# Fitting a minibinder to a response regulator receiver

The surface this binder covers runs across two helices and the neighbouring strands and loops of a response regulator receiver from Pseudomonadota. Phenylalanine, methionine, leucine and alanines form a nonpolar patch there, bordered by charged and polar residues.

The target sequence is: MDLVSTSNTGASILIVDSDIIVRNALGDYLRHCGYRVVEAASSDEALLALGETSLSVDVVLCDTAVAGSLTGFELAMWVRRNRPELEVRLAASVEGATKVAANLCDSGPHLARPYEPQGVVDYIVQRRATQQRNSSQSSSHD

The 78-residue binder starts as: LYDKVRRTMRKSVRRYLEEELGLSEEKVEEVLKIFEKEFRKEFGTPGSPKYENFDENQEKTVNFFESFLERAKEKYGN

This is the structural model for those sequences.
């Protein structure tokens, strides 16, 4: 009856991505598979989060071209040098980032993917299309 | 994808050469040409199998970046 697994309840992922649609969709996916998720919109926010002693981060999932003082490559190198216990996963595309998230779910607290990874990619593409359509409309009748 | 990764990494390499190693603009450009050649050797050309699997080889990507900087420091650093 009592299966003690306290390590999985503390597992946390830091998502570093300047695109809020991508960050929210991946954050939701990872939360659904049991991870705590910390979000950073820039490498500078990521560094602040990694320096916060009250935050526990086990994995960093970072866009290579994230905004801020450091690129994703520079951030990854910083983590390797200063926090070598953390796993850093870089991605250069939405498809790549989603695949990393799905793989993390496979070994995560639930040992399962919450839903099909392609659904995340499709959602992001749809949201970006809707957002672009809305911003290109200067007015709508009614 | 290939060009996005290459340009982003090249930006980081340039910053390192300028800020950490203090190289002249002429030397920076020389080293960046070496970077372009080594990047192509390591990751192939656009459309190659290596390019299509770039996100799956992220450890290799970070290792290449760090190794290039270390070698540049050894060769041009003081």
């Amino acid at each position: 009856m009592d299966l003690v697994s306290t390590s999985n309840t503390g597992a946390s992922i830091l998502i570093v991505d300047s695109d809020i649609i991508v960050r929210n969709a991946l954050g939701d996916y990872l939360r659904h598979c049991g991870y705590r998720v910390v979000e950073a919109a820039s490498s500078d926010e990521a560094l602040l989060a990694l320096g916060e002693t009250s935050l526990s981060v086990d994995v960093v999932l970072c866009d290579t071209a994230v905004a801020g003082s450091l690129t994703g490559f520079e951030l990854a190198m910083w983590v390797r040098r200063n926090r070598p216990e953390l796993e850093v996963r870089l991605a250069a595309s939405v498809e790549g980032a989603t695949k990393v998230a799905a793989n993390l779910c496979d070994s995560g607290p639930h040992l399962a993917r919450p839903y099909e990874p392609q659904g995340v990619v499709d959602y992001i593409v749809q949201r970006r299309a809707t957002q672009q359509r809305n911003s290109s409309q200067s007015s709508s009748h009614d | 994808l290939y060009d996005k990764v290459r340009r982003t990494m090249r930006k980081s390499v340039r910053r390192y050469l300028e800020e950490e190693l203090g190289l002249s603009e002429e030397k920076v450009e020389e080293v960046l040409k070496i970077f372009e050649k080594e990047f192509r050797k390591e990751f192939g050309t656009p459309g190659s199998p290596k390019y299509e699997n770039f996100d799956e080889n992220q450890e290799k990507t970070v290792n290449f970046f760090e190794s290039f900087l270390e070698r540049a420091k050894e060769k041009y650093g003081n």

The binder meets this surface with helix 1, helix 4 and the loop leading into helix 4. Each step edits the reference, meaning the best design so far. All structures and outcomes here are computed predictions about the interface, not measurements.

## The polar border

What affinity change is expected from K11R/D55S? None to speak of. On binder helix 1, arginine only grazes target Thr71, as lysine does. In the loop, Ser55 gives up hydrogen bonds to target Ala92 and Ser93, which suggests they are dispensable.

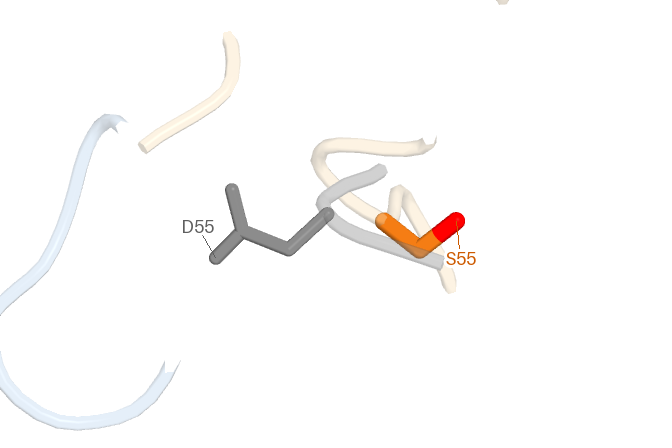
D55S, with the old binder overlaid on the new pose, old side chain gray and new orange; target residues, blue elsewhere, are too distant to draw. Here and below, any dashes link polar atoms that lie close in one sampled model; the text goes by what most predictions agree on, which may be fewer bonds.

Does E70D count as affinity-enhancing, affinity-reducing or neutral? Neutral, by prediction. The shorter acid on helix 4 gains a salt bridge to target Arg81, but exposed charge pairs often yield little because water competes for them.

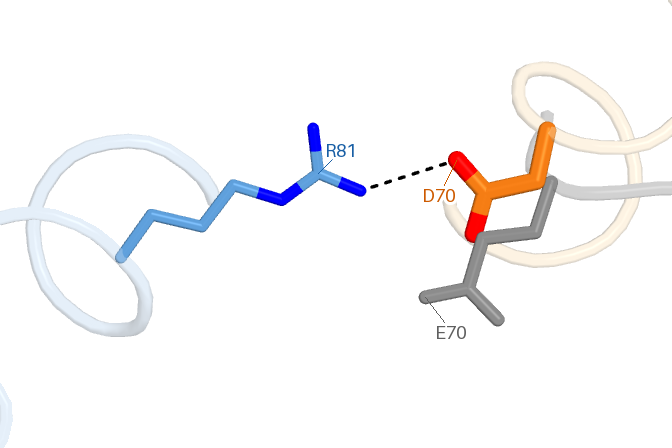
E70D beside target Arg81.

Is the binder worse than the reference after S12D/Q58M? Yes, it is predicted to bind worse. On helix 1, Asp12 loses serine's hydrogen bond to target Glu74, whose negative charge may repel it. On helix 4, Met58 still touches target Leu90 but loses glutamine's backbone hydrogen bond there. Either edit could be responsible.

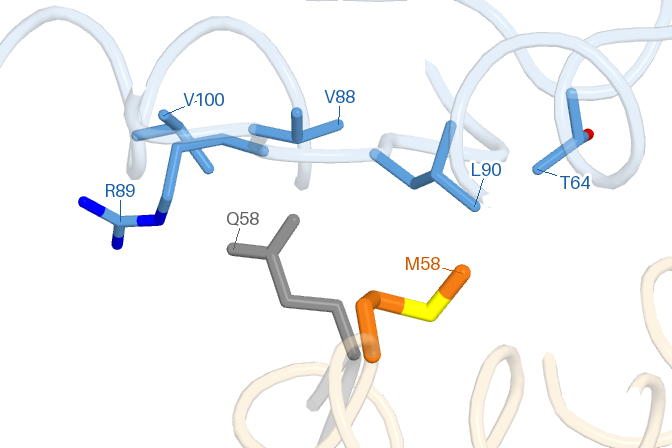
Q58M near target Val88, Arg89 and Leu90.

How is affinity expected to change with S12R/E56D? It falls sharply. The binder can no longer be placed reliably, so its new contacts are unknown. Arginine may be too large for serine's spot against target Thr71 and Glu74, while shortening loop residue Glu56 could disturb its salt bridge to target Lys99.

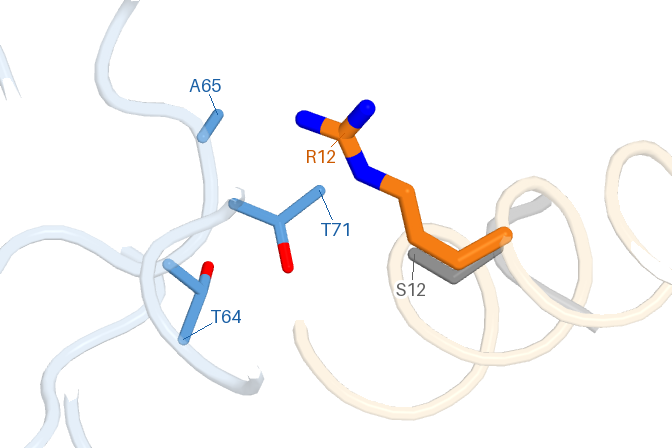
S12R near target Thr64, Ala65 and Thr71, with the old binder overlaid on the new pose.

## Along the two contact helices

Would L69W enhance affinity, reduce it or be neutral? It comes out neutral in the prediction. Tryptophan on helix 4 keeps leucine's contact with target Met77 and adds Glu74. Salt bridges to target Arg81 appear elsewhere, perhaps offset by lost packing against target Leu90 and Arg80.

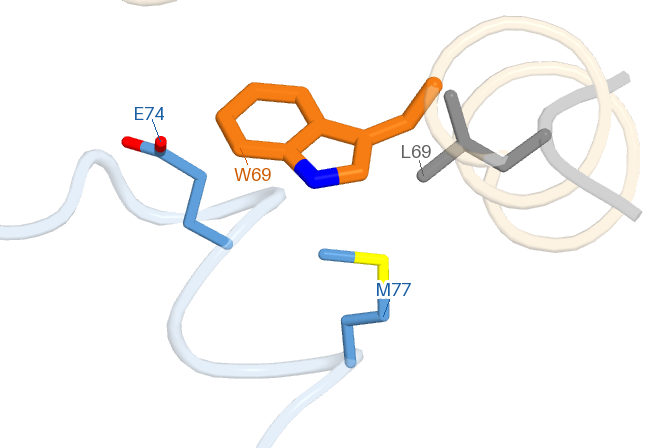
L69W with target Glu74 and Met77.

Does K4F/E59Q make a poorer binder than the reference? Yes, modelled binding weakens. On helix 1, Phe4 rests against target Ala65 but forfeits lysine's salt bridge to Asp63 and hydrogen bond to the Ala92 backbone. On helix 4, Gln59 trades a salt bridge with target Arg80 for hydrogen bonds. Losing these charge pairs plausibly costs more than the replacements return.

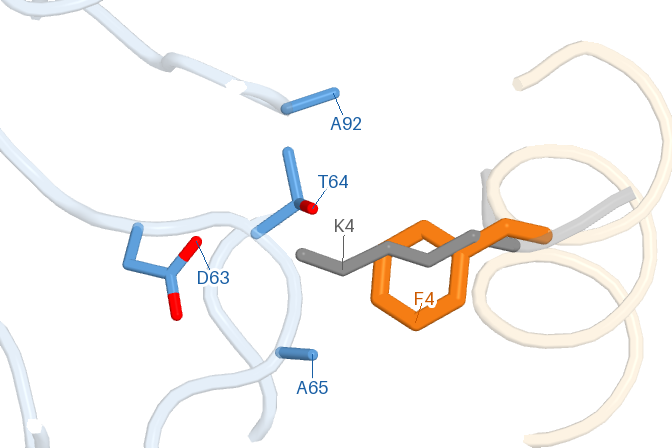
K4F near target Asp63, Ala65 and Ala92.

What should T8R/E66I do to affinity? A decrease is predicted. On helix 1, Arg8 leaves target Thr71 and hydrogen-bonds to Thr64. On helix 4, Ile66 keeps its packing on target Met77 and Arg80 but loses the salt bridge. The binder also shifts and its loop contacts rearrange, obscuring the cause.

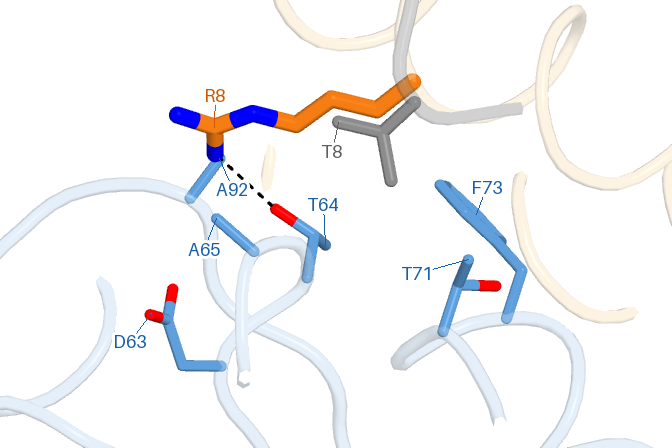
T8R among target Thr64, Ala65, Thr71 and Phe73.

Is E66F enhancing, reducing or neutral? It strongly enhances predicted affinity and becomes the reference. Phenylalanine gives up the salt bridge to target Arg80, yet lies against Ala76 as well as Met77 and Arg80. Together with arginine's hydrocarbon stem, these side chains offer a nonpolar surface that probably suits a ring better than an acid.

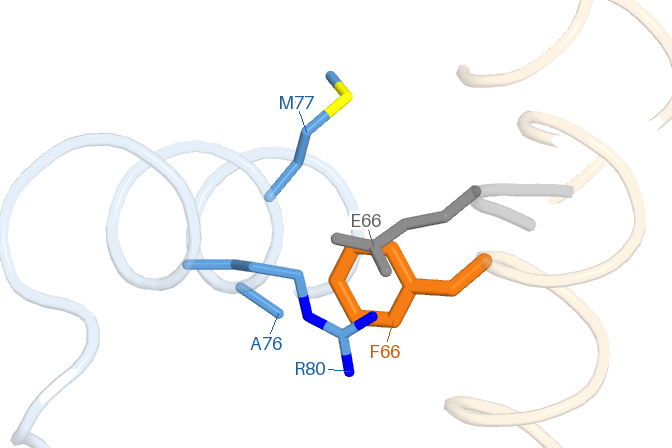
E66F with target Ala76, Met77 and Arg80.

## In and around the nonpolar patch

Is binding worse after V5W/R15Y than in this new reference? Yes, far worse in the prediction. On helix 1, Trp5 extends beyond target Phe73 to Thr64 and the stretch from Leu90 to Ala92. Tyr15, however, loses arginine's salt bridge to target Glu74 and hydrogen bond to the Ser69 backbone. Those losses, or crowding by tryptophan, may outweigh the extra contact.

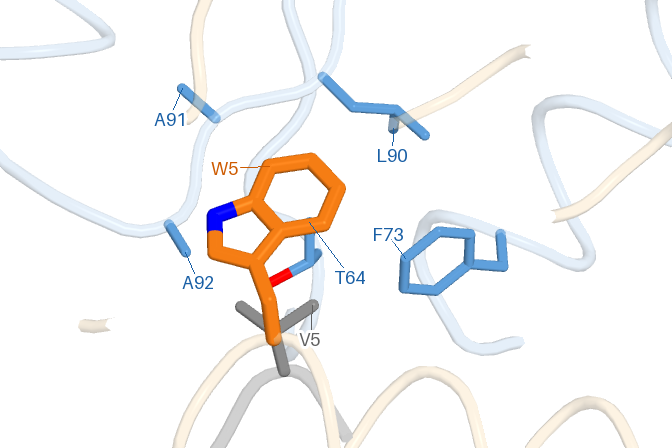
V5W among target Thr64, Phe73, Leu90 and Ala92.

What affinity change is expected for D55L/F66Y? A large decrease. Leu55 loses the hydrogen bond to target Ser93, and Tyr66 loses contact with target Ala76. Since the loop tolerates serine at 55 in an earlier step, suspicion falls on tyrosine's hydroxyl, though the edits are not separated.

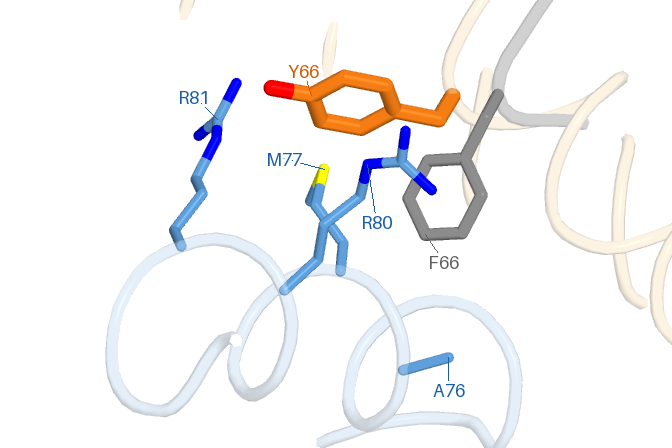
F66Y with target Ala76, Met77, Arg80 and Arg81.

How would you classify T8M/S12H? As strongly reducing predicted affinity. No trustworthy binding arrangement emerges. Binder Thr8 and Ser12 sit one helical turn apart by target Thr71, and enlarging both may keep helix 1 from settling.

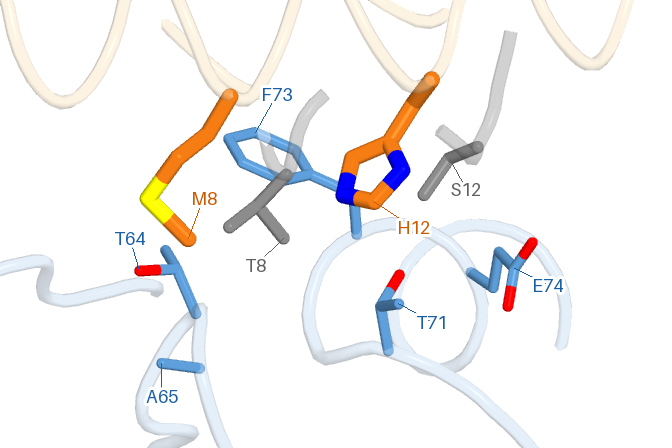
T8M/S12H near target Thr71, Phe73 and Glu74.

Does F65H leave the binder worse off than the reference? Yes, computed binding is much weaker. Histidine on helix 4 still meets target Phe73, but its smaller, polar ring is probably a poor partner for that nonpolar side chain. Binder Ser12 also loses its hydrogen bond to target Thr71.

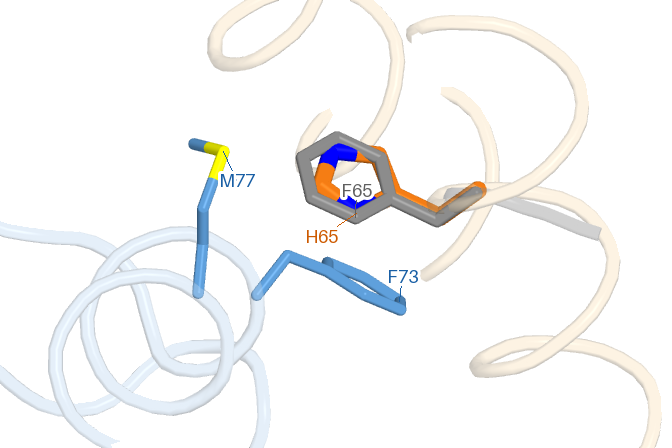
F65H beside target Phe73 and Met77.

Which way should affinity move with D55H/F66D? Steeply down, by prediction. His55 drops the hydrogen bond to target Ser93. Asp66 restores a salt bridge to target Arg80 but loses the ring's packing on Ala76 and Arg80, again suggesting that nonpolar coverage matters more here than charge.

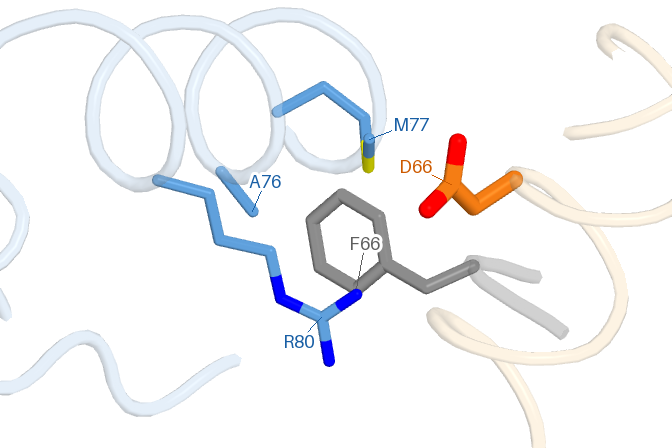
F66D with target Ala76, Met77 and Arg80.

Is M9W enhancing, reducing or neutral? It greatly reduces expected affinity. Met9 on helix 1 lies against target Phe73, and with tryptophan there the binder's placement becomes uncertain. A rigid double ring may not fit where a flexible chain does.

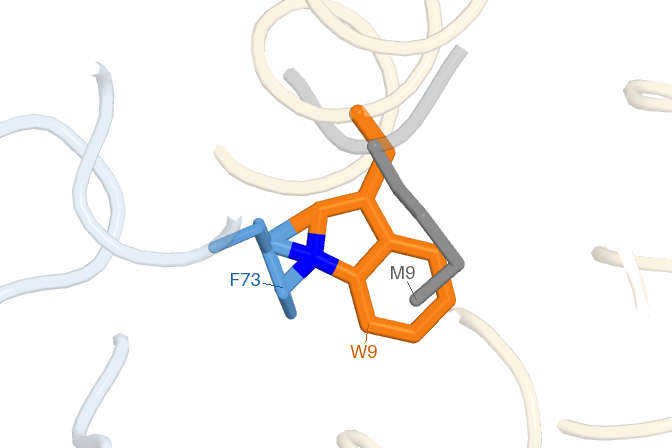
M9W beside target Phe73.

## The flanks of the patch

Is S12E/Q58N a worse binder than the reference? Yes, it is predicted to be far worse, with no dependable pose to interpret. Glu12 would bring extra length and negative charge toward target Glu74. Asn58 shortens a side chain that only brushes target Leu90, Ala91 and Gly96 in the reference.

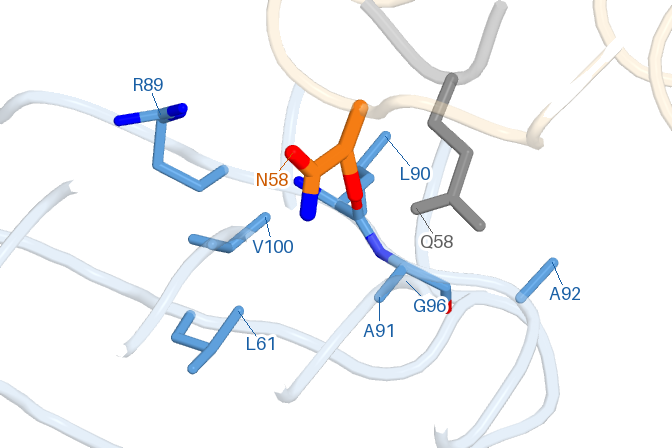
Q58N near target Leu90, Ala91 and Gly96.

What is the expected effect of M9I/S12Q on affinity? A large drop, and the binding geometry is again unresolved. Branched isoleucine may fit target Phe73 less well than methionine does, or glutamine may crowd target Thr71 and Glu74.

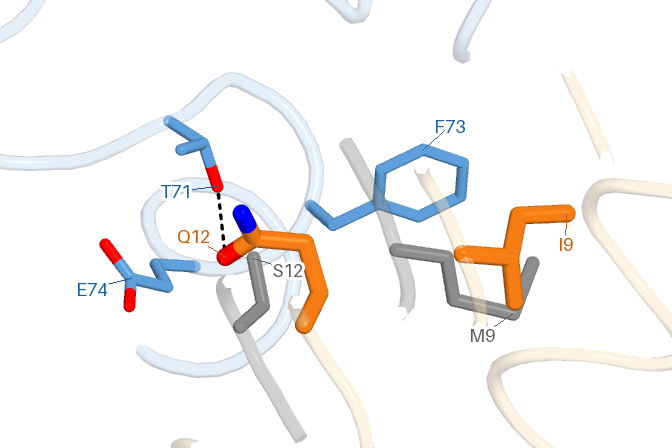
M9I/S12Q with target Thr71, Phe73 and Glu74.

Does D55P/E70D enhance affinity, reduce it or leave it alone? It enhances predicted affinity, and both edits join the reference. Pro55 gives up the hydrogen bond to target Ser93, Asp70 keeps glutamate's salt bridge to target Arg80, and binder Ser12 gains a hydrogen bond to target Glu74. These contacts do not clearly explain the gain, though proline may stiffen the loop.

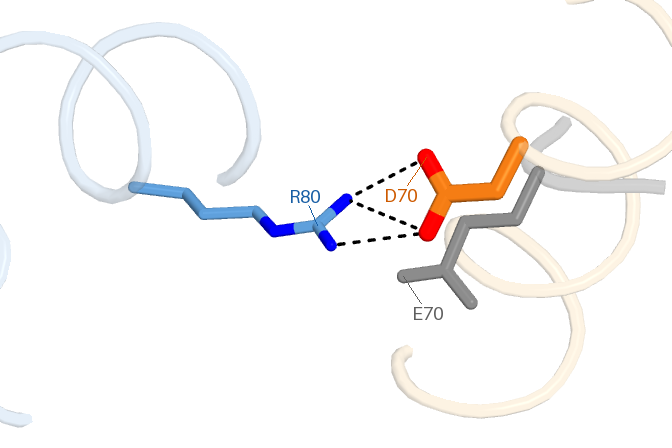
E70D beside target Arg80.

Is the binder worse than this reference after T8I/Q58M? No, it is predicted to bind better, and both edits are kept. Ile8 retains target Thr71 and Phe73 and adds Thr64 and Ala65. Met58 reaches beyond target Leu90 to Phe73, Ala91 and Ala92. Broader nonpolar packing plausibly helps, even though binder Glu56 now approaches the like charge of target Glu95. The earlier setback with S12D/Q58M may therefore reflect Asp12 or the different background.

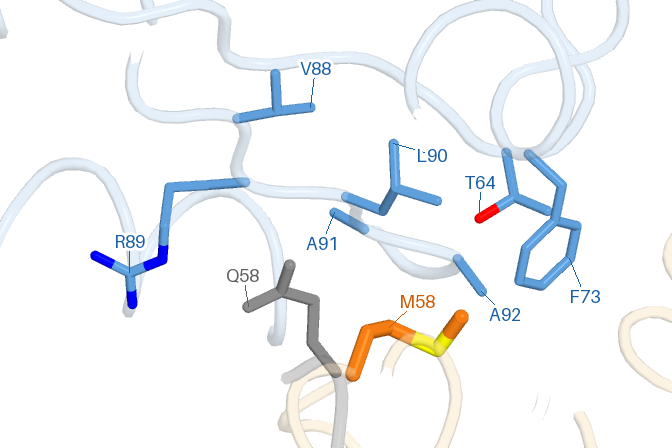
Q58M among target Phe73, Leu90, Ala91 and Ala92.

## The interface as a whole

The best design carries T8I/D55P/Q58M/E66F/E70D and is predicted to bind far better than the starting design.

Its sequence is: LYDKVRRIMRKSVRRYLEEELGLSEEKVEEVLKIFEKEFRKEFGTPGSPKYENFPENMEKTVNFFFSFLDRAKEKYGN

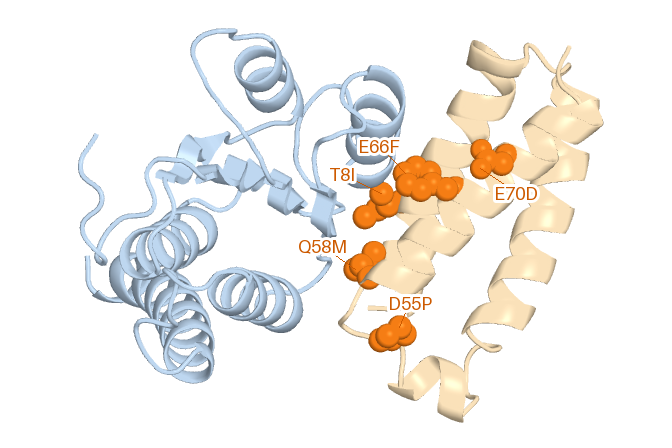
The final complex, with the target pale blue, the binder pale orange and side chains that differ from the start as orange spheres.

The predictions favor a nonpolar cluster around target Phe73, formed by binder Val5, Ile8, Met9, Met58 and Phe65 with help from Thr61, while binder Val62 covers target Leu90. They also favor phenylalanine at binder position 66, across target Ala76, Met77 and Arg80. This is the only gain traced to a single edit.

Around that core, the favored design keeps a small Ser12 bonded to target Thr71 and Glu74, Arg15 paired with target Glu74, and Lys4 reaching the backbone of target Ala92. Binder acids Glu20 and Asp70 meet target Arg81 and Arg80, respectively. Loop position 55 appears to need no target contact and accepts proline.

The predictions argue against tryptophan at binder position 9 and histidine at 65. Every variant that replaces Ser12 or Phe66 also fares worse, although each carries a second edit. On balance, they favor keeping position 12 small and keeping polar groups off the nonpolar patch.